The binder covered a largely helical surface of the flagellar protein FliT from Ramlibacter, where leucine and isoleucine side chains lay among arginines and acidic residues. An 80-residue minibinder, it met this surface with its first, third and fourth helices and nearby loops. Every structure and outcome here was computed, with no binding measurements involved.

Target sequence: MASGDKESPLRYYLALEGASREMLEAARSGDWDTVCRLEGACAVVIARLRRLNESQPLSDGEQPERLRILRAILVNDAEIRRIAGPGAESMERERGWPGPNITLH

Starting binder sequence: MLSNKELIENAKELAKVYEEVLGDPKMSKKEMKKKIEKVIKNFEPEIAELLLKRLNEIFDGPYGFSRYALKRFFLIAALA

Here is the predicted structure of the unmutated complex.
């Protein structure tokens, strides 16, 4: 068991995978309000995860799970985009959505 | 498998490209795509392949280009 389980980056990746799944369910139900709210919450988690990766990086043994989770999130995003289709641009206009507030550095 | 140092460097370059691309309203879609491709080529091969497929869909796909879709792309890429 890796040291630092409480604040491990892997727990954040797992939480993001869960949120990604919820976003897909919401998209399938046409609940775009929930999709947008979950995306915002994910942006906050990602910002914290990036800082945590600098101080408590994943072990080599944890990297395969990180990659599995990234793949799952990318697959889910592709399906959400397919469901949205032409509506993706309309959702942006309708909500006045500025996009996620991402601090990547 | 990339080292943690390499992952951090990729994150820094991604953040730089994010600011360049989304901060310049006059940048062409071709230039945007090229800048993004340069960064994600340094990611793990499996992840880079998935991100390139997603990028192609955003820029060349049937649903048209959307700045929202591009911002979401960067959010997901930041996990890599």
């Amino acid at each position: 068991m890796a040291s630092g389980d409480k604040e491990s980056p892997l727990r954040y990746y797992l939480a993001l995978e869960g949120a990604s799944r919820e976003m897909l369910e919401a998209a399938r139900s046409g609940d775009w309000d929930t999709v947008c709210r979950l995306e915002g919450a994910c942006a906050v988690v990602i910002a914290r995860l990036r800082r945590l990766n600098e101080s408590q990086p994943l072990s080599d043994g944890e990297q395969p799970e990180r990659l599995r989770i990234l793949r799952a999130i990318l697959v889910n995003d592709a399906e959400i985009r397919r469901i949205a289709g032409p509506g993706a641009e309309s959702m942006e206009r309708e909500r006045g959505w500025p996009g996620p507030n991402i601090t990547l550095h | 498998m990339l080292s943690n140092k390499e992952l951090i460097e990729n994150a820094k370059e991604l953040a730089k490209v994010y600011e360049e691309v989304l901060g310049d309203p006059k940048m062409s879609k071709k230039e945007m795509k090229k800048k993004i491709e340069k960064v994600i080529k340094n990611f793990e091969p499996e992840i880079a392949e998935l991100l390139l497929k997603r990028l192609n869909e955003i820029f060349d796909g049937p649903y048209g280009f959307s700045r929202y879709a591009l911002k979401r792309f960067f959010l997901i890429a930041a996990l890599a």

Each variant was made by editing the incumbent, the best binder up to that point, and was then compared with it.

## Variant 1: Leu7Lys and Tyr18Ala

Once Leu7Lys and Tyr18Ala were made in helix 1, the binder was predicted to bind more tightly. Leu7 had rested against the target's Arg66, whereas lysine hydrogen-bonded to target Gln63, despite lying near that arginine's positive charge. Alanine gave up Tyr18's contacts with target Ile102 and Leu104. The new hydrogen bond may have helped, but neither edit was tested alone. Both were carried forward.

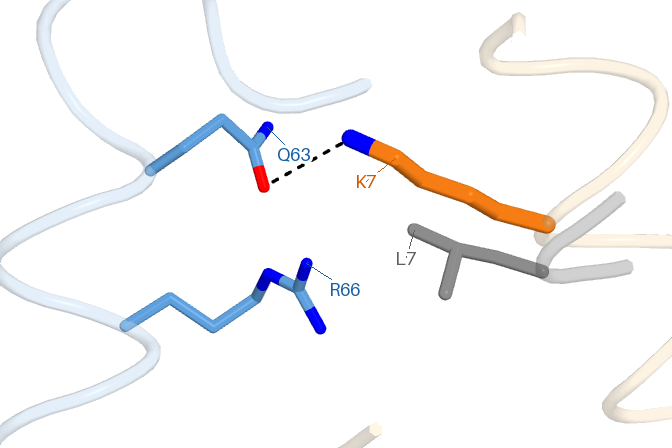
Leu7Lys beside target Gln63 and Arg66, with the old side chain gray, the new one orange and target residues blue. The close-ups each come from a single predicted structure, whose polar contacts are dashed; only those that persist from model to model count as bonds in the text.

## Variant 2: Ala11Leu and Ala15Asp

With Ala11Leu and Ala15Asp, the modelled binder held FliT more firmly. Neither helix 1 alanine had made much contact in the incumbent. Leu11 only grazed the target's Arg50, but Asp15 formed a salt bridge with it, while binder Lys12 lost its bridge to target Glu54. The new charge pair was a plausible contributor, though its effect was not isolated. Both edits joined the incumbent.

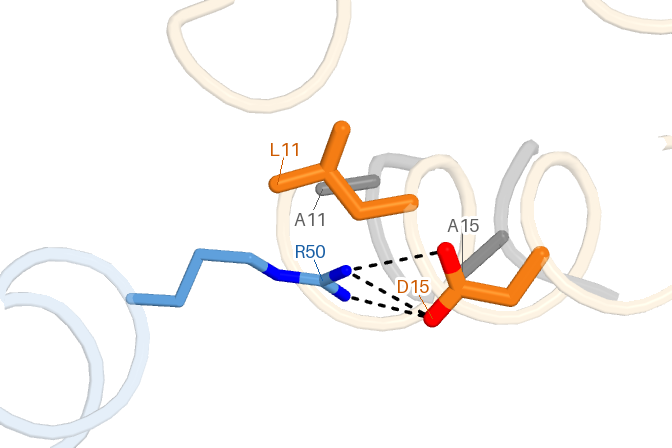
Ala15Asp and Ala11Leu beside the target's Arg50.

## Variant 3: Asp15His and Arg54Ser

Asp15His with Arg54Ser was unfavorable for predicted binding. Histidine lay against target Arg50 and Leu104 but gave up the salt bridge. In helix 3, Arg54 had paired with target Asp77 and touched Leu74 and Ala78, while the short serine scarcely reached the surface. The binder also shifted position. Either loss could have mattered, and neither edit was kept.

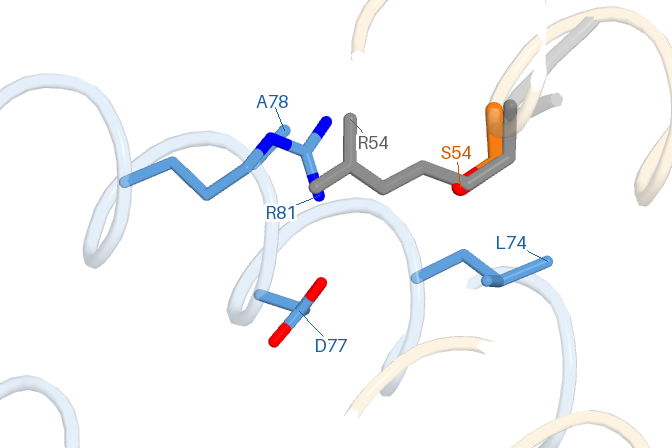
Arg54Ser with target Leu74, Asp77, Ala78 and Arg81.

## Variant 4: Tyr68Thr

After Tyr68Thr, the binder was expected to bind about as before. The helix 4 tyrosine had hydrogen-bonded to target Glu39 and leaned on Trp97 and Pro98. Threonine bonded to target Glu92 instead, suggesting that the ring's contacts were dispensable. The incumbent kept its tyrosine.

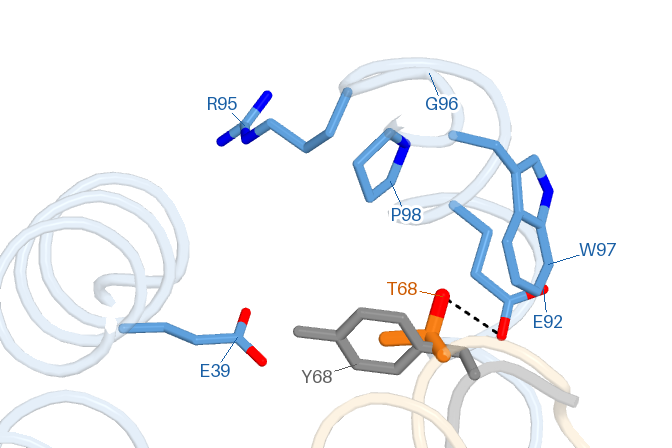
Tyr68Thr among target residues including Glu39, Glu92, Trp97 and Pro98.

## Variant 5: Arg54His

With Arg54His, the binder held the target about as firmly in the prediction. Histidine still touched the target's Leu74 and Ala78, and replaced the salt bridge with hydrogen bonds to its Asp77 and Arg81. A side chain combining some bulk with polar groups apparently sufficed. Arg54 stayed.

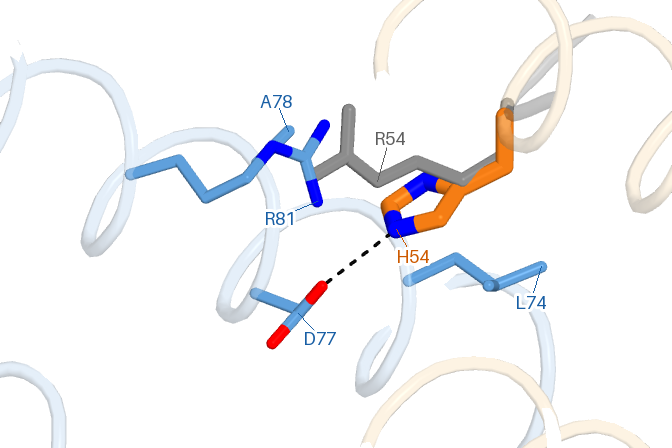
Arg54His with target Leu74, Asp77, Ala78 and Arg81.

## Variant 6: Tyr68Asp

Tyr68Asp had essentially no effect on computed binding. Aspartate lost the tyrosine's contacts with target Glu39, Trp97 and Pro98 and sat near another negative charge, target Glu92. The contacts did not explain why this cost so little, but the result echoed the tolerance of threonine. The incumbent was unchanged.

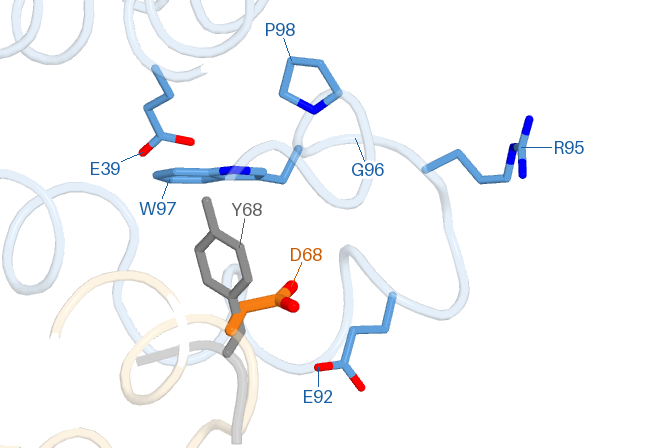
Tyr68Asp among target residues including Glu39, Glu92, Trp97 and Pro98.

## Variant 7: Lys7Gln and Leu51Tyr

Once Lys7Gln and Leu51Tyr were introduced, predicted binding loosened. Glutamine lost the hydrogen bond to target Gln63, while tyrosine in helix 3 touched target Leu74, as leucine had. Elsewhere, binder Glu44 and Tyr68 lost their bonds to target Arg66 and Glu39, respectively. The larger ring may have disturbed the fit, but the two edits could not be separated. Both were dropped.

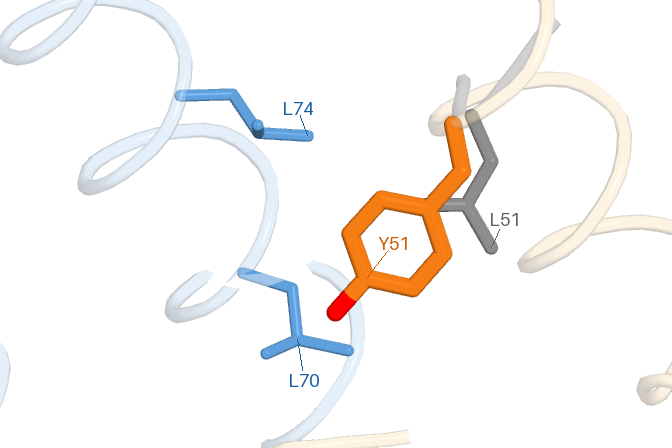
Leu51Tyr beside target Leu70 and Leu74.

## Variant 8: Leu51Gln and Leu79Tyr

With Leu51Gln and Leu79Tyr, the modelled hold was far weaker. Glutamine still met target Leu74, now placing a polar group by a hydrophobic one. In helix 4, Leu79 had nestled against target Tyr13, Leu16 and Ile46. Tyrosine kept the backbone hydrogen bond to Tyr13 but traded packing there for target Ile73, and the binder shifted. One or both sites probably suited leucine's shape and nonpolar character, and both leucines stayed.

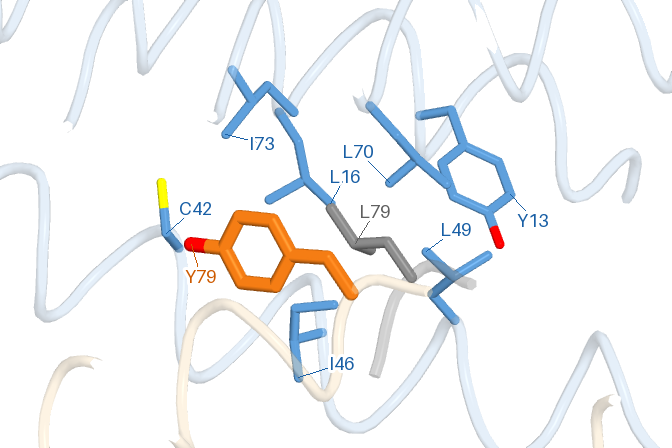
Leu79Tyr among target residues including Tyr13, Leu16, Ile46 and Ile73.

## Variant 9: Leu50Asp

Leu50Asp was computed to be unfavorable. This helix 3 leucine had lain against target Arg71, and aspartate turned that contact into a salt bridge. Meanwhile, binder Glu46 lost touch with target Leu67, as did binder Arg54 with target Leu74. The charge pair probably failed to repay the lost packing and the cost of taking aspartate out of water. Leu50 was retained.

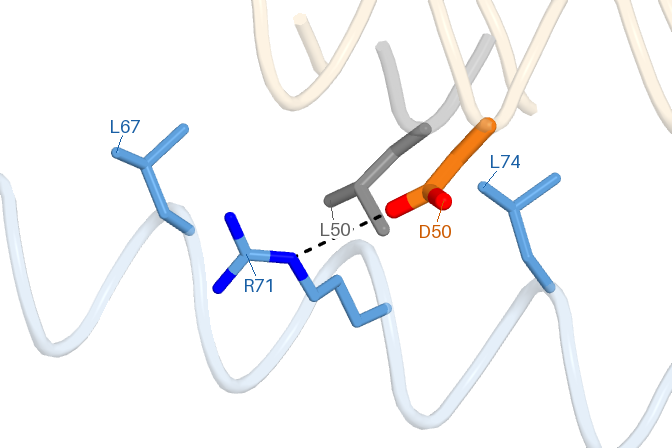
Leu50Asp with target Leu67, Arg71 and Leu74.

## Variant 10: Ile76Glu

After Ile76Glu, the binder was predicted to bind far more loosely. From helix 4, isoleucine had pressed against the target's Ile73, Leu74 and Asp77. Glutamate lost the first of these and brought its negative charge close to Asp77. Placing an acid in a largely hydrophobic patch, beside another acid, likely caused the penalty. The edit was discarded.

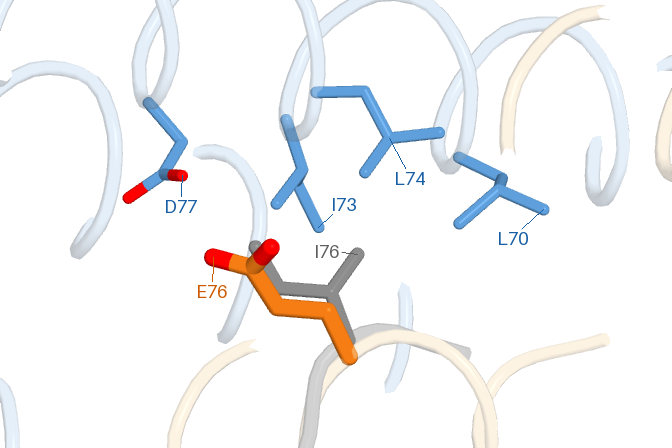
Ile76Glu with target Leu70, Ile73, Leu74 and Asp77.

## Variant 11: Ala78Ser

With Ala78Ser, the expected hold was about as firm as before. Both small side chains rested against target Arg50 from helix 4, and the added hydroxyl found no new partner, which may explain the indifference. The incumbent kept alanine.

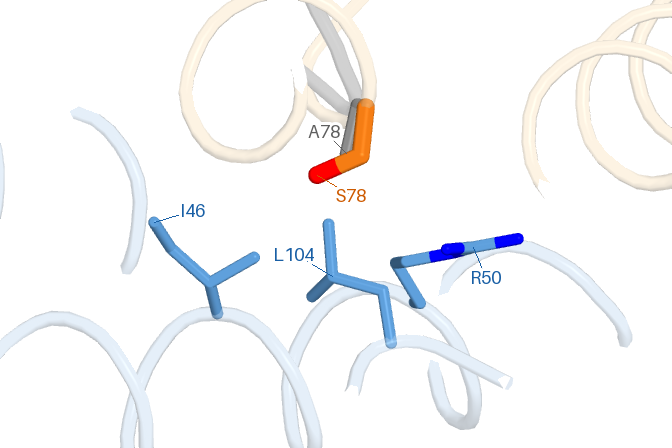
Ala78Ser with target Ile46, Arg50 and Leu104.

## Variant 12: Ala80Glu

Ala80Glu, at the binder's C-terminus, was unfavorable in the prediction. The backbone hydrogen bond to target Arg66 survived, but glutamate formed no salt bridge of its own, and binder Glu44 lost its bridge to that arginine. The longer side chain may have been awkward at a position that bound through its backbone. Ala80 remained.

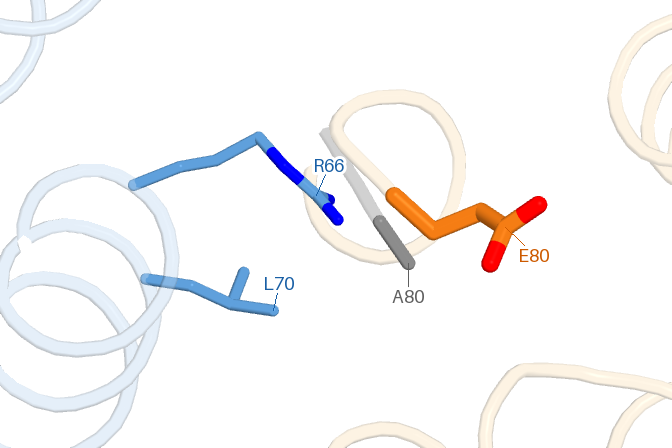
Ala80Glu beside target Arg66 and Leu70.

## Variant 13: Ile8Lys and Ala80Tyr

Once Ile8Lys and Ala80Tyr were in place, computed binding was much looser. In helix 1, lysine lost isoleucine's contact with target Glu54, and binder Asn4 came away from target Pro57. Tyr80 only preserved the backbone bond to target Arg66. Weaker helix 1 packing, bulk at the terminus or both could have been responsible. Neither edit was kept.

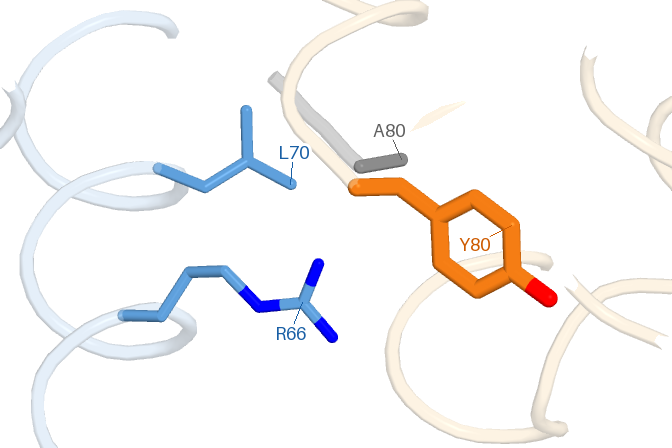
Ala80Tyr beside target Arg66 and Leu70.

## Variant 14: Arg72Asn and Ala78Trp

With Arg72Asn and Ala78Trp, both in helix 4, the modelled binder held FliT far less firmly. Arg72 had formed salt bridges with the target's Glu39 and Asp77 and touched its Trp97. The shorter, neutral asparagine hardly reached either acid. Tryptophan lay against target Arg50, as alanine had. The lost bridges seemed the likelier cause, although this pair alone could not establish that. The incumbent stood.

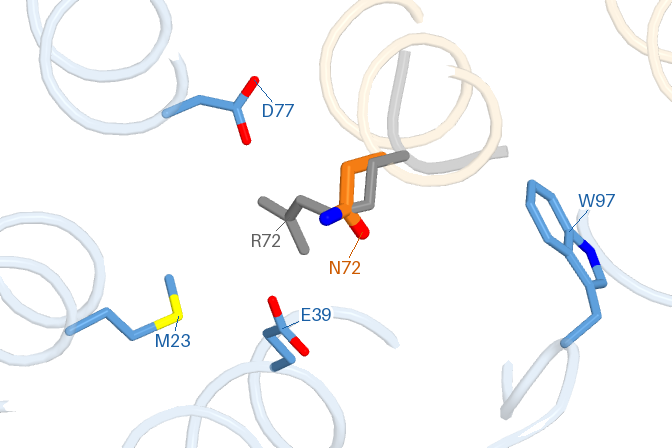
Arg72Asn with target Met23, Glu39, Asp77 and Trp97.

## Variant 15: Glu44Gln and Ala78Trp

Glu44Gln with Ala78Trp had little effect on predicted binding. In the loop before helix 3, glutamine gave up the salt bridge to target Arg66, while tryptophan extended alanine's contact with target Arg50 to Ile46 and Ala47. A loss and a gain may have cancelled. Tryptophan's being tolerated here also pointed toward Arg72Asn as the main problem in the previous variant. Neither edit was adopted.

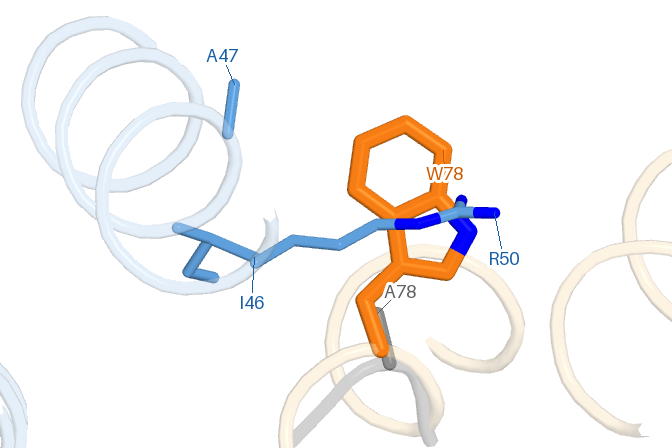
Ala78Trp with target Ile46, Ala47 and Arg50.

## Variant 16: Ile47Asp

After Ile47Asp, the binder was predicted to bind more tightly. The helix 3 isoleucine had touched target Leu70, whereas aspartate took over from binder Glu44 as the salt-bridge partner of target Arg66. Binder Leu50 spread onto target Leu67 and Leu70, and binder Leu79 gained a backbone hydrogen bond to Arg66. Binder Lys7 no longer sat near that arginine and lost its bond to target Gln63. The acid probably helped by engaging Arg66 while a neighbor covered the hydrophobic surface. The edit was carried forward.

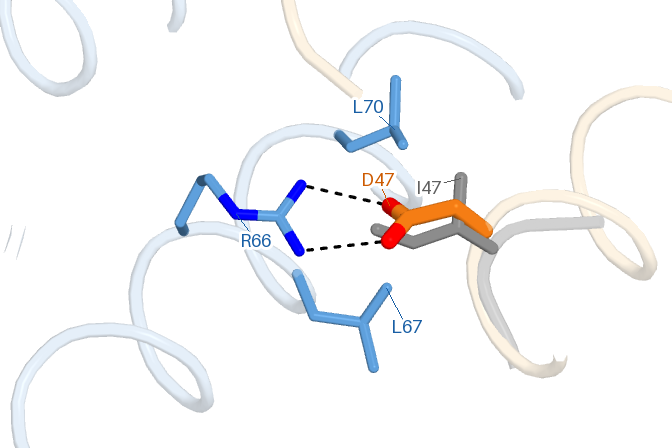
Ile47Asp with target Arg66, Leu67 and Leu70.

## The resulting design

The best design combined Leu7Lys, Ala11Leu, Ala15Asp, Tyr18Ala and Ile47Asp. It ranked far above the start in predicted binding, and its interface was modelled with confidence.

Final binder sequence: MLSNKEKIENLKELDKVAEEVLGDPKMSKKEMKKKIEKVIKNFEPEDAELLLKRLNEIFDGPYGFSRYALKRFFLIAALA

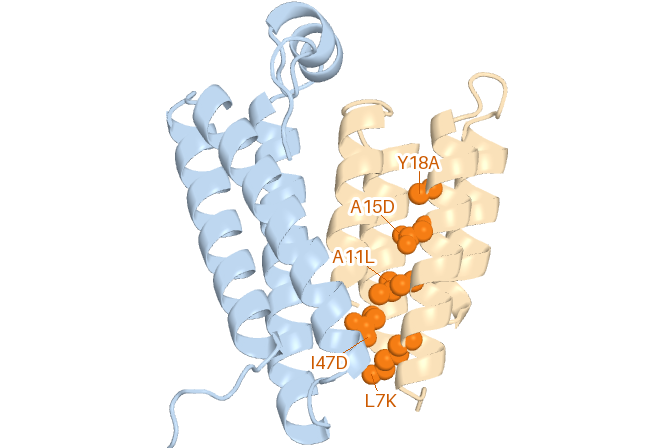
The whole final complex, with the target pale blue, the binder pale orange and side chains that differ from the start as orange spheres.

## What FliT wanted from a binder

The predictions favored an aliphatic center, with binder Leu50, Leu51 and Ile76 covering the target helix from Leu67 to Leu74, and binder Leu79 against target Tyr13 and Leu16. Binder Leu75 added packing but was never varied. Around this center, they favored complementary charges: the binder's Asp15 for target Arg50, its Asp47 for target Arg66, and its long Arg72 for target Glu39 and Asp77. Of those charges, only Asp47 was tested alone.

On the binder, position 54 accepted arginine or histidine, positions 68 and 78 tolerated quite different side chains, and position 80 fared best as alanine. The clearest things to avoid were acids at 50, at 80 and especially at 76. Paired edits also argued, less directly, against replacing Ile8, shortening Arg72 or putting polar or bulkier residues at 51 and 79. A new salt bridge was no guarantee of better predicted binding, and seemed most useful where the neighboring hydrophobic surface stayed covered.